# Side-chain swaps in a minibinder for an MmcQ-like protein

The target is an MmcQ-like protein from Rhodobacterales: MSRDTVNALCATFANATCDDALGPGHDSWKIGGKLFASLGPDATSVSVKTDGIETAQMLIDAGLASRARYFHKSWVAVPLDADPAELAHRIGVSYDIIRASLTRAVRDSLSG

The starting design is a helical minibinder of 79 residues: SYEEEAKKIVKEIKKEKDMEKRRELYKKLYRLFAKDEKLGKKYLKEKGYDEESADNKVKAIKEAVKNEKKLDEFLNNAQ

Folding the sequences together gives this model.
Amino acid sequence: MSRDTVNALCATFANATCDDALGPGHDSWKIGGKLFASLGPDATSVSVKTDGIETAQMLIDAGLASRARYFHKSWVAVPLDADPAELAHRIGVSYDIIRASLTRAVRDSLSG
Amino acid sequence: SYEEEAKKIVKEIKKEKDMEKRRELYKKLYRLFAKDEKLGKKYLKEKGYDEESADNKVKAIKEAVKNEKKLDEFLNNAQ
């Protein structure tokens, strides 16, 4: 996928917002003020959260992702040239995990 | 204070549309975070990082600001 295609996908998630809070040229995708996907300036990979350190390590060991530098070890960097279905799945899983981590008050404020 | 200086830089970043000028403003901001790590961590958490990720990035910022080549490489990072 291209940077524009990944950004278009991220924009489809309910209440998703984007800015460059992590630095110039970044696309930082958020739900309820928390990151679920991050694209750097070179747009070669997207950093996304997995359901745990073991899942992240398995994806890395399988060659499907790399370490998401600076993030918690449960995050991985998925190449934009990966299988589009796998990339979309990883972004969707990350969105769901982060949205579920929000307080009920925050989640309720996002209705729309 | 470093926090007040950072707030001014953040306001400038919000107004600035020129990517090279925005880049220089981020360099100034990161140099402040290297001087005040708690400020840097607070900023990154407000921008959506979890605790450990914010801590990791502040440590990387401290290393990056040691010279212009490292800082440029840090700003070009995909993370």
């Amino acid at each position: 996928m291209s940077r524009d295609t990944v950004n278009a996908l991220c924009a489809t998630f309910a209440n998703a917002t984007c800015d460059d809070a992590l630095g110039p040229g970044h696309d930082s995708w958020k739900i309820g003020g928390k990151l679920f996907a991050s694209l750097g300036p070179d747009a070669t990979s997207v950093s996304v959260k997995t359901d745990g350190i073991e899942t992240a390590q398995m994806l890395i060991d399988a060659g499907l992702a790399s370490r998401a530098r600076y993030f918690h070890k449960s995050w991985v960097a998925v190449p934009l040239d990966a299988d589009p279905a796998e990339l979309a799945h990883r972004i969707g899983v990350s969105y769901d995990i982060i949205r579920a981590s929000l307080t009920r008050a925050v989640r309720d404020s996002l209705s729309g | 204070s470093y926090e007040e200086e950072a707030k001014k830089i953040v306001k400038e970043i919000k107004k600035e549309k020129d990517m090279e000028k925005r880049r220089e403003l981020y360099k100034k901001l990161y140099r402040l975070f290297a001087k005040d790590e708690k400020l840097g961590k607070k900023y990154l958490k407000e921008k959506g990082y979890d605790e450990e990720s914010a801590d990791n990035k502040v440590k990387a910022i401290k290393e990056a600001v040691k010279n212009e080549k490292k800082l440029d490489e840090f700003l070009n990072n995909a993370q």

The site includes two target loops and the strands beside them. One loop runs from Asp20 through Leu22 and Pro24 to His26, and the other presents the rings of Tyr70, Phe71 and His72. Binder helix 2 lies against the first loop and helix 4 against the second, while helix 5 reaches both. The binder loop after helix 3 meets a target strand at Leu35.

All structures and binding effects here are computed, not measured. Each mutant is made from the running best, initially the starting design, and compared with it.

## 1. Lysine 47 to arginine

Swapping lysine 47 to arginine in binder helix 3 is predicted to be harmless but no help, so the running best stays. Both residues rest against target Ala21 and hydrogen-bond through their backbone to target Lys30. Binder Tyr26 loses a hydrogen bond to target Asp20, apparently at little cost.

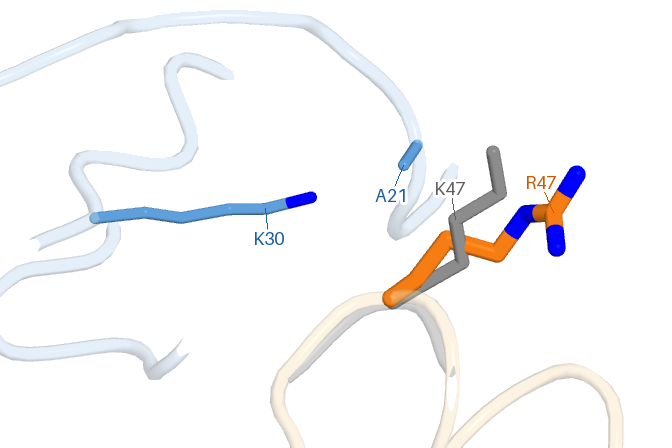
Lysine 47 to arginine, with the old side chain gray, the new one orange, and target Ala21 and Lys30 blue. Dashes in these pictures mark polar contacts in a single prediction; only those that persist from model to model count as bonds in the text.

## 2. Serine 53 to glutamate

With serine 53 changed to glutamate in helix 4, the mutant is far less likely to bind, by the model. Serine sits against target Phe71 and hydrogen-bonds to the backbone of target His72. The mutant cannot be placed reliably on the target, perhaps because a longer, charged side chain does not fit this close approach.

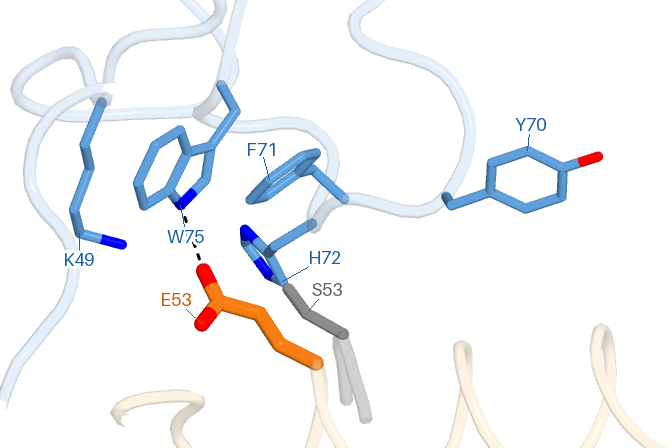
Serine 53 to glutamate, near target Tyr70, Phe71 and His72.

## 3. Asparagine 77 to leucine

Changing asparagine 77 to leucine in binder helix 5 is expected to make little difference, and the swap is not kept. Both side chains touch target Tyr70. New hydrogen bonds join the leucine's backbone to target His26 and binder Tyr43 to the backbone of target Ala21, so extra contacts need not improve a design.

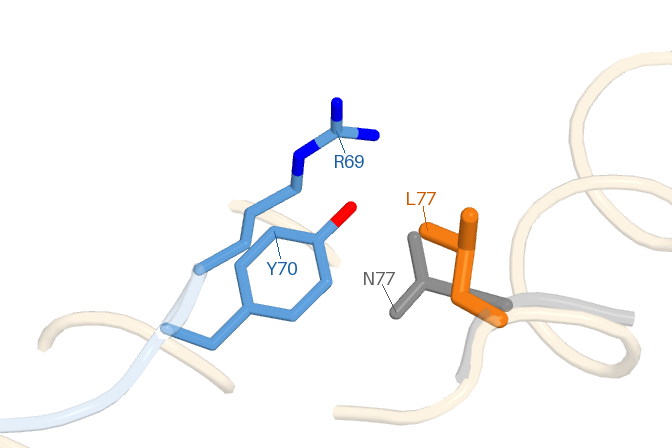
Asparagine 77 to leucine, beside target Arg69 and Tyr70.

## 4. Glycine 48 to tyrosine

The swap of glycine 48 to tyrosine, in the binder loop after helix 3, is predicted to be harmful. Glycine forms a backbone-to-backbone hydrogen bond with target Leu35, whereas the mutant's position on the target is uncertain. Glycine allows backbone angles that other residues resist, and this pairing may depend on them.

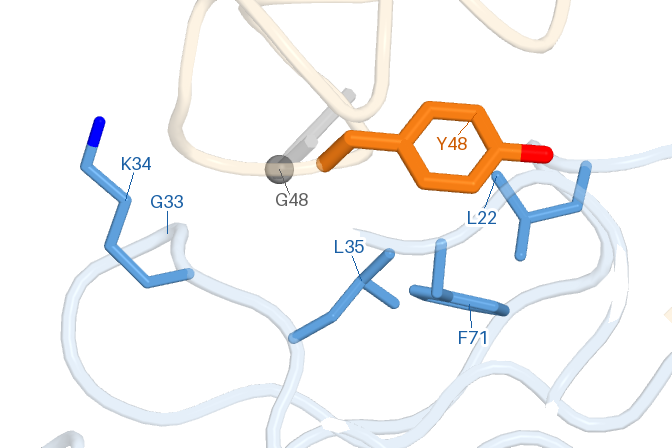
Glycine 48 to tyrosine, overlaid on the earlier design's pose, with target Gly33, Lys34 and Leu35.

## 5. Leucine 75 to tryptophan

Swapping leucine 75 to tryptophan in binder helix 5 is expected to hurt. Leucine makes a nonpolar contact with target Pro24, and no dependable arrangement emerges for the mutant. Tryptophan is also hydrophobic, but its rigid double ring may be too large here.

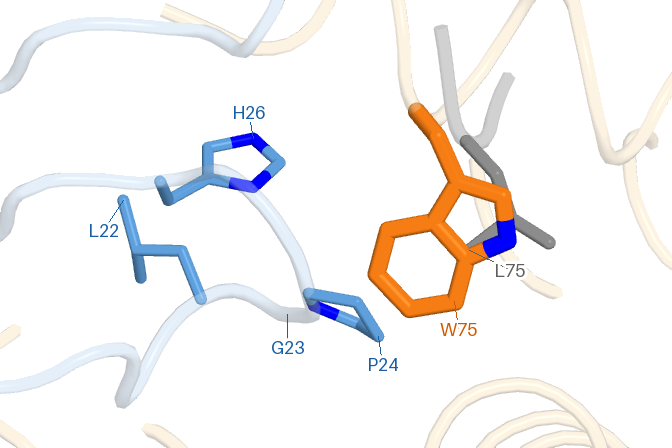
Leucine 75 to tryptophan, near target Leu22, Pro24 and His26.

## 6. Alanine 60 to arginine

Changing alanine 60 to arginine in binder helix 4 is predicted to be very harmful. Alanine's methyl group lies against target Tyr70. With arginine, the model cannot settle on a complex, which suggests that a long, charged side chain keeps the helix from approaching that ring.

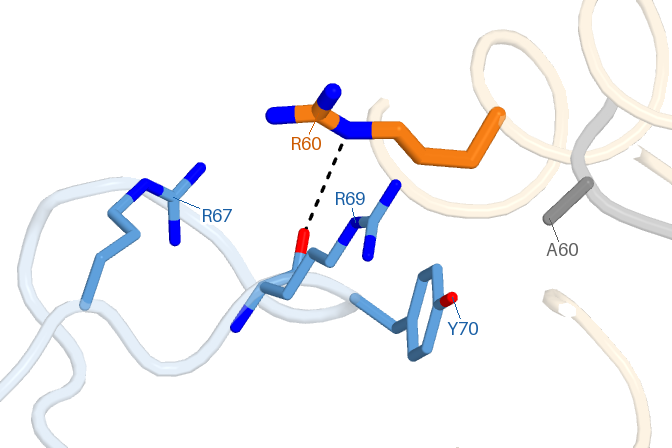
Alanine 60 to arginine, with target Arg67, Arg69 and Tyr70.

## 7. Tyrosine 30 to methionine

Swapping tyrosine 30 to methionine in binder helix 2 is expected to help, and this mutant becomes the running best. Tyrosine hydrogen-bonds to the backbone of target Leu22, while methionine only grazes that residue.

The benefit may come from neighbors settling around a more flexible side chain. Binder Tyr26 now touches target Leu22, binder Tyr43 hydrogen-bonds to the backbone of target Ala21, and binder Lys47 forms a salt bridge with target Asp19. In exchange, binder Leu75 leaves target Pro24, and binder Gln79 loses its contact with target Ala68 and its hydrogen bond to target Arg69.

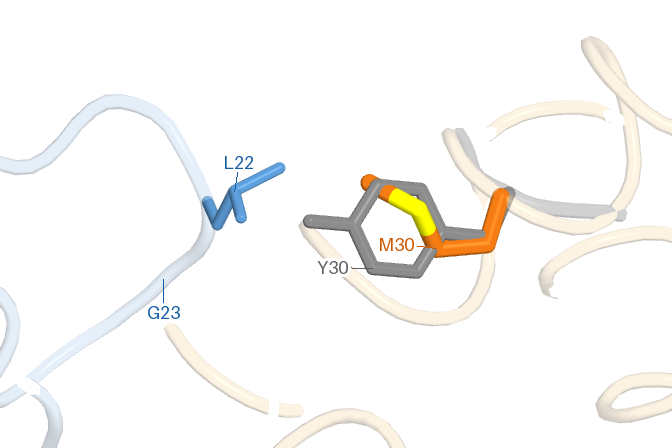
Tyrosine 30 to methionine, beside target Leu22 and Gly23.

## 8. Lysine 47 to tryptophan

With lysine 47 changed to tryptophan, the mutant is much less likely to bind, by the model. Tryptophan still touches target Ala21 and makes a backbone hydrogen bond to target Lys30, but a neutral ring cannot keep the salt bridge to target Asp19. Binder Arg23 and Tyr26 also lose contacts with the target's first loop, so both lost charge and added bulk may matter.

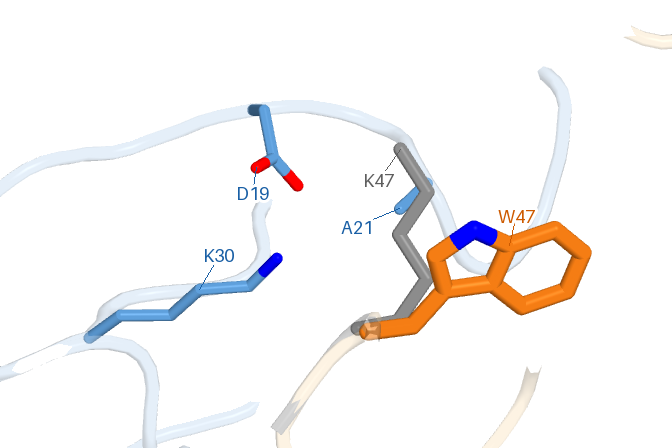
Lysine 47 to tryptophan, with target Asp19, Ala21 and Lys30.

## 9. Tyrosine 43 to arginine

Changing tyrosine 43 to arginine in binder helix 3 is expected to hurt badly. Tyrosine hydrogen-bonds to the backbone of target Ala21, whereas arginine finds no lasting partner on the target. Elsewhere, binder Arg23 parts from target Pro24, and binder Gln79 loses a hydrogen bond to target Ser45. A rigid ring probably positions a polar group better here than a flexible chain does.

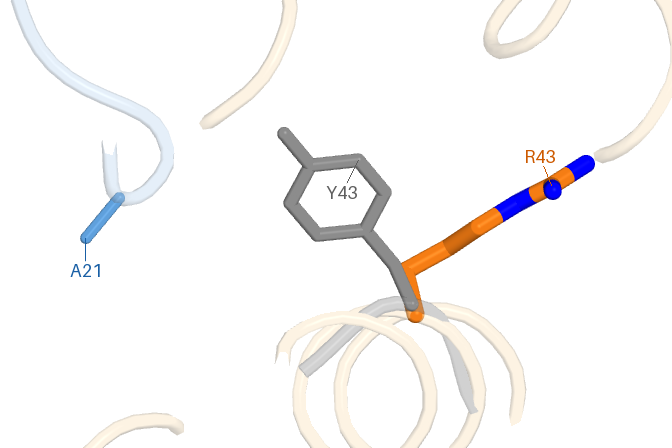
Tyrosine 43 to arginine, beside target Ala21.

## 10. Tyrosine 49 to glycine

The swap of tyrosine 49 to glycine, in the binder loop after helix 3, is predicted to be very harmful. The ring nestles among target Leu22, Leu35 and Phe71, while glycine merely brushes Leu35. The salt bridge from binder Lys47 to target Asp19 is among the other losses. Removing the ring probably leaves a hydrophobic gap and loosens the loop.

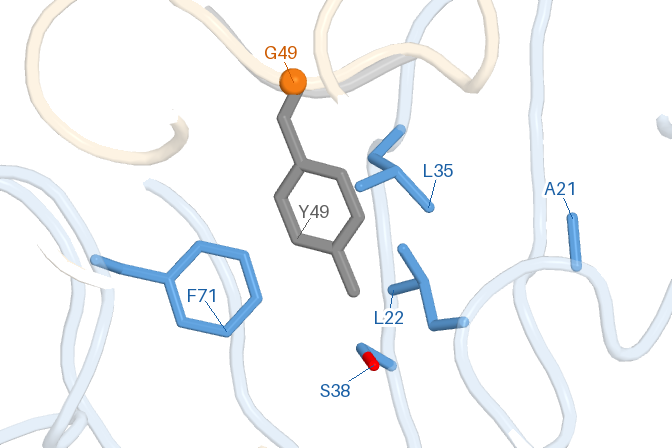
Tyrosine 49 to glycine, among target Leu22, Leu35 and Phe71.

## 11. Glycine 48 to phenylalanine

Swapping binder glycine 48 to phenylalanine is expected to hurt greatly. Where glycine pairs its backbone with that of target Leu35, the mutant yields no trustworthy placement. Tyrosine also fares poorly here, so the likely trouble is ring bulk or lost backbone freedom.

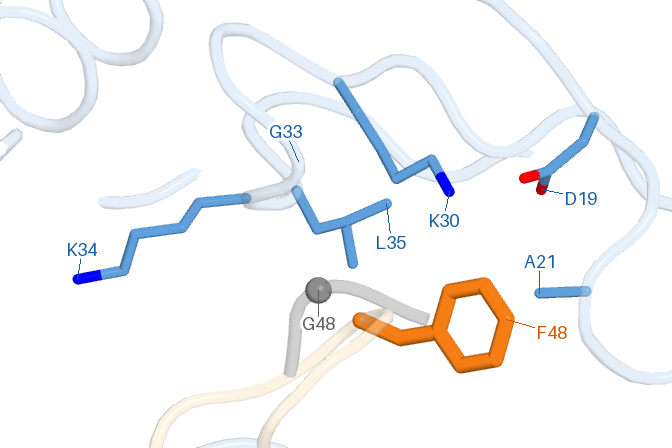
Glycine 48 to phenylalanine, near target Lys30, Gly33, Lys34 and Leu35.

## 12. Glutamine 79 to methionine

With glutamine 79 changed to methionine at its C-terminus, the mutant is far less likely to bind, by the model. In the running best, this glutamine hydrogen-bonds with target Ser38, Ser45 and Ser47. Methionine lies against target His26, Ser38 and Phe71 but makes none of those bonds, suggesting that these strands suit a polar partner. Target Leu22 also trades its contact with binder Tyr49 for one with binder Leu44.

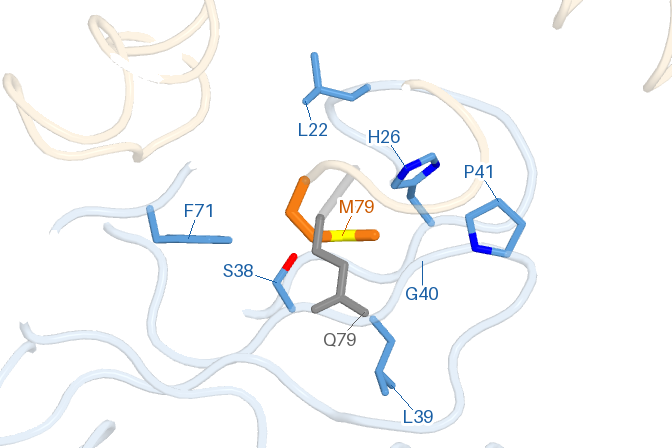
Glutamine 79 to methionine, with target His26, Ser38, Leu39 and Phe71.

## 13. Phenylalanine 74 to tyrosine

Changing phenylalanine 74 to tyrosine in binder helix 5 is predicted to be very harmful. Either ring touches target Tyr70, although binder Leu75 loses a backbone hydrogen bond to target His26. The added hydroxyl may be awkward to bury, but the contacts do not explain so large an effect.

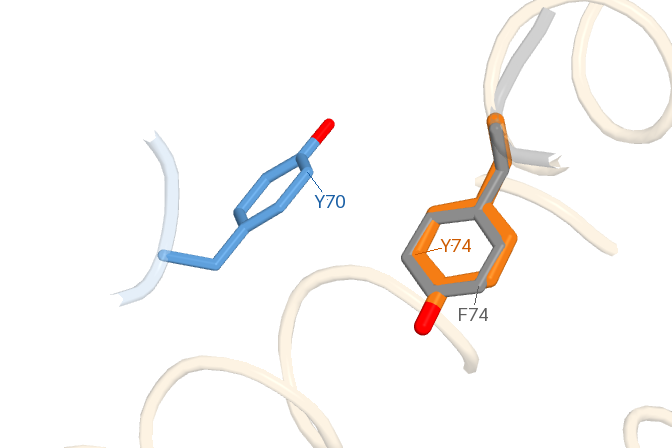
Phenylalanine 74 to tyrosine, beside target Tyr70.

## 14. Lysine 47 to tyrosine

Swapping binder lysine 47 to tyrosine is expected to hurt severely. Tyrosine hydrogen-bonds to target Asp19 and Ser28 and spreads over target Ala21, Leu22 and Lys30. Yet the salt bridge disappears, along with contacts made by binder Tyr43, Asp50 and Asn56. Arginine is tolerated in the starting design while both aromatics fare poorly in this one, so the position seems to prefer a flexible, positive side chain.

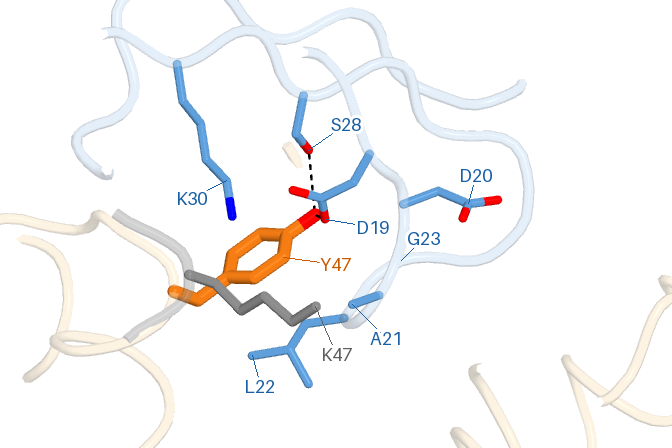
Lysine 47 to tyrosine, among target Asp19, Ala21, Ser28 and Lys30.

## 15. Lysine 57 to phenylalanine

With lysine 57 changed to phenylalanine in helix 4, the mutant is more likely to bind, by the model, and becomes the running best, retaining Met30. Lysine lies against target Leu22 and Phe71. Phenylalanine keeps both and adds target Tyr70, whose backbone also gains a hydrogen bond from binder Asn56. An aromatic ring plausibly suits this nonpolar patch better than a charged chain.

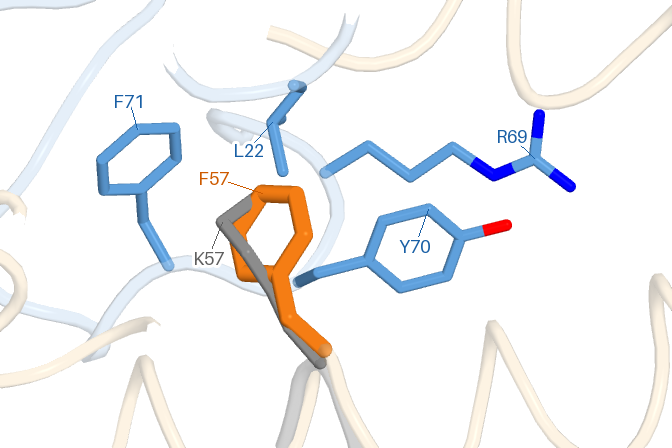
Lysine 57 to phenylalanine, among target Leu22, Tyr70 and Phe71.

## 16. Alanine 78 to isoleucine

The swap of alanine 78 to isoleucine in the binder's tail is predicted to be helpful, and it joins Met30 and Phe57 in the running best. Alanine offers a backbone hydrogen bond to target His26. Isoleucine instead fits against target Leu22, His26 and Gly40, probably filling space that a methyl group leaves open.

Binder Tyr26 and Tyr43 now lean on target Ala21, and binder Met30 on target Leu22. These gains appear to outweigh binder Tyr49 leaving target Leu22 and binder Lys47 losing its hydrogen bond to target Lys30, a shift that also separates two positive charges.

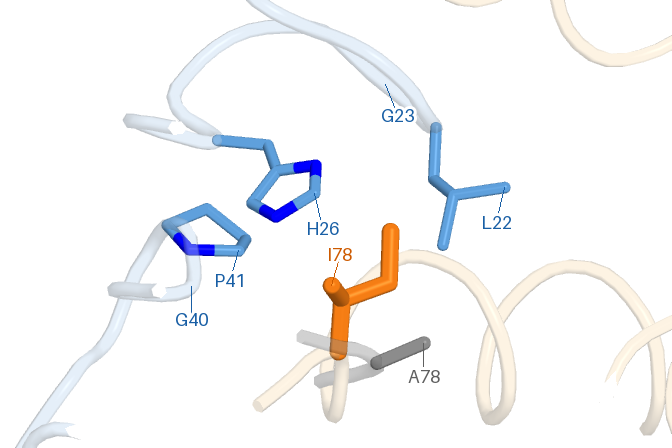
Alanine 78 to isoleucine, with target Leu22, His26 and Gly40.

## 17. Tyrosine 49 to phenylalanine

Changing binder tyrosine 49 to phenylalanine is expected to hurt greatly, so the running best stays. Phenylalanine keeps the contacts with target Leu35 and Phe71 and adds target Leu22. However, binder Lys47 again approaches the like charge of target Lys30, binder Tyr26 and Tyr43 stop leaning on target Ala21, and binder Asn77 loses a backbone hydrogen bond to target Arg69. The tyrosine hydroxyl has no evident target partner, so its role remains unclear.

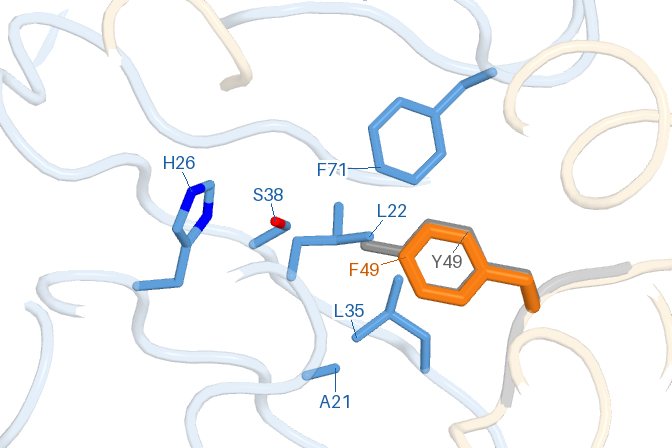
Tyrosine 49 to phenylalanine, among target Leu22, Leu35 and Phe71.

## The resulting design

The overall best is mutant 16, which combines tyrosine 30 to methionine, lysine 57 to phenylalanine and alanine 78 to isoleucine. It is far more likely to bind than the starting design, by the model, and its interface is predicted with confidence.

Its sequence is: SYEEEAKKIVKEIKKEKDMEKRRELYKKLMRLFAKDEKLGKKYLKEKGYDEESADNFVKAIKEAVKNEKKLDEFLNNIQ

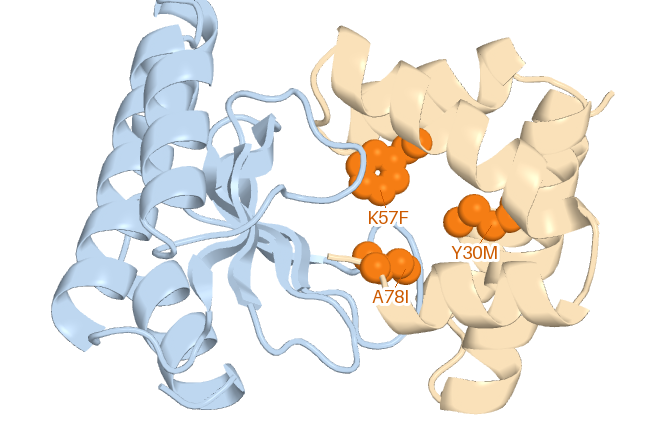
The final complex, with the target pale blue, the binder pale orange, and side chains that differ from the start as orange spheres.

## What this target wants from a binder

The predictions favor nonpolar side chains around target Leu22: a flexible methionine at binder position 30, an aromatic ring at 57 that also reaches target Tyr70 and Phe71, and a branched side chain at 78 that extends to target His26 and Gly40.

They also favor keeping the surrounding polar contacts. Binder Tyr43 bonds to the backbone of target Ala21, a positive residue at binder position 47 faces target Asp19, and binder Gln79 supplies hydrogen bonds at the tail. The binder loop at target Leu35 does best with Gly48 and Tyr49, hydroxyl included. Binder Arg22 and Tyr26 engage target Asp20 in both the starting and final designs, though no swap tests them.

The predictions argue against bulky replacements for binder Gly48, Ser53, Ala60 and Leu75, aromatics at position 47, and a hydroxyl on binder Phe74. They favor added hydrophobic bulk where it meets the target's nonpolar patch and spares the salt bridge to target Asp19.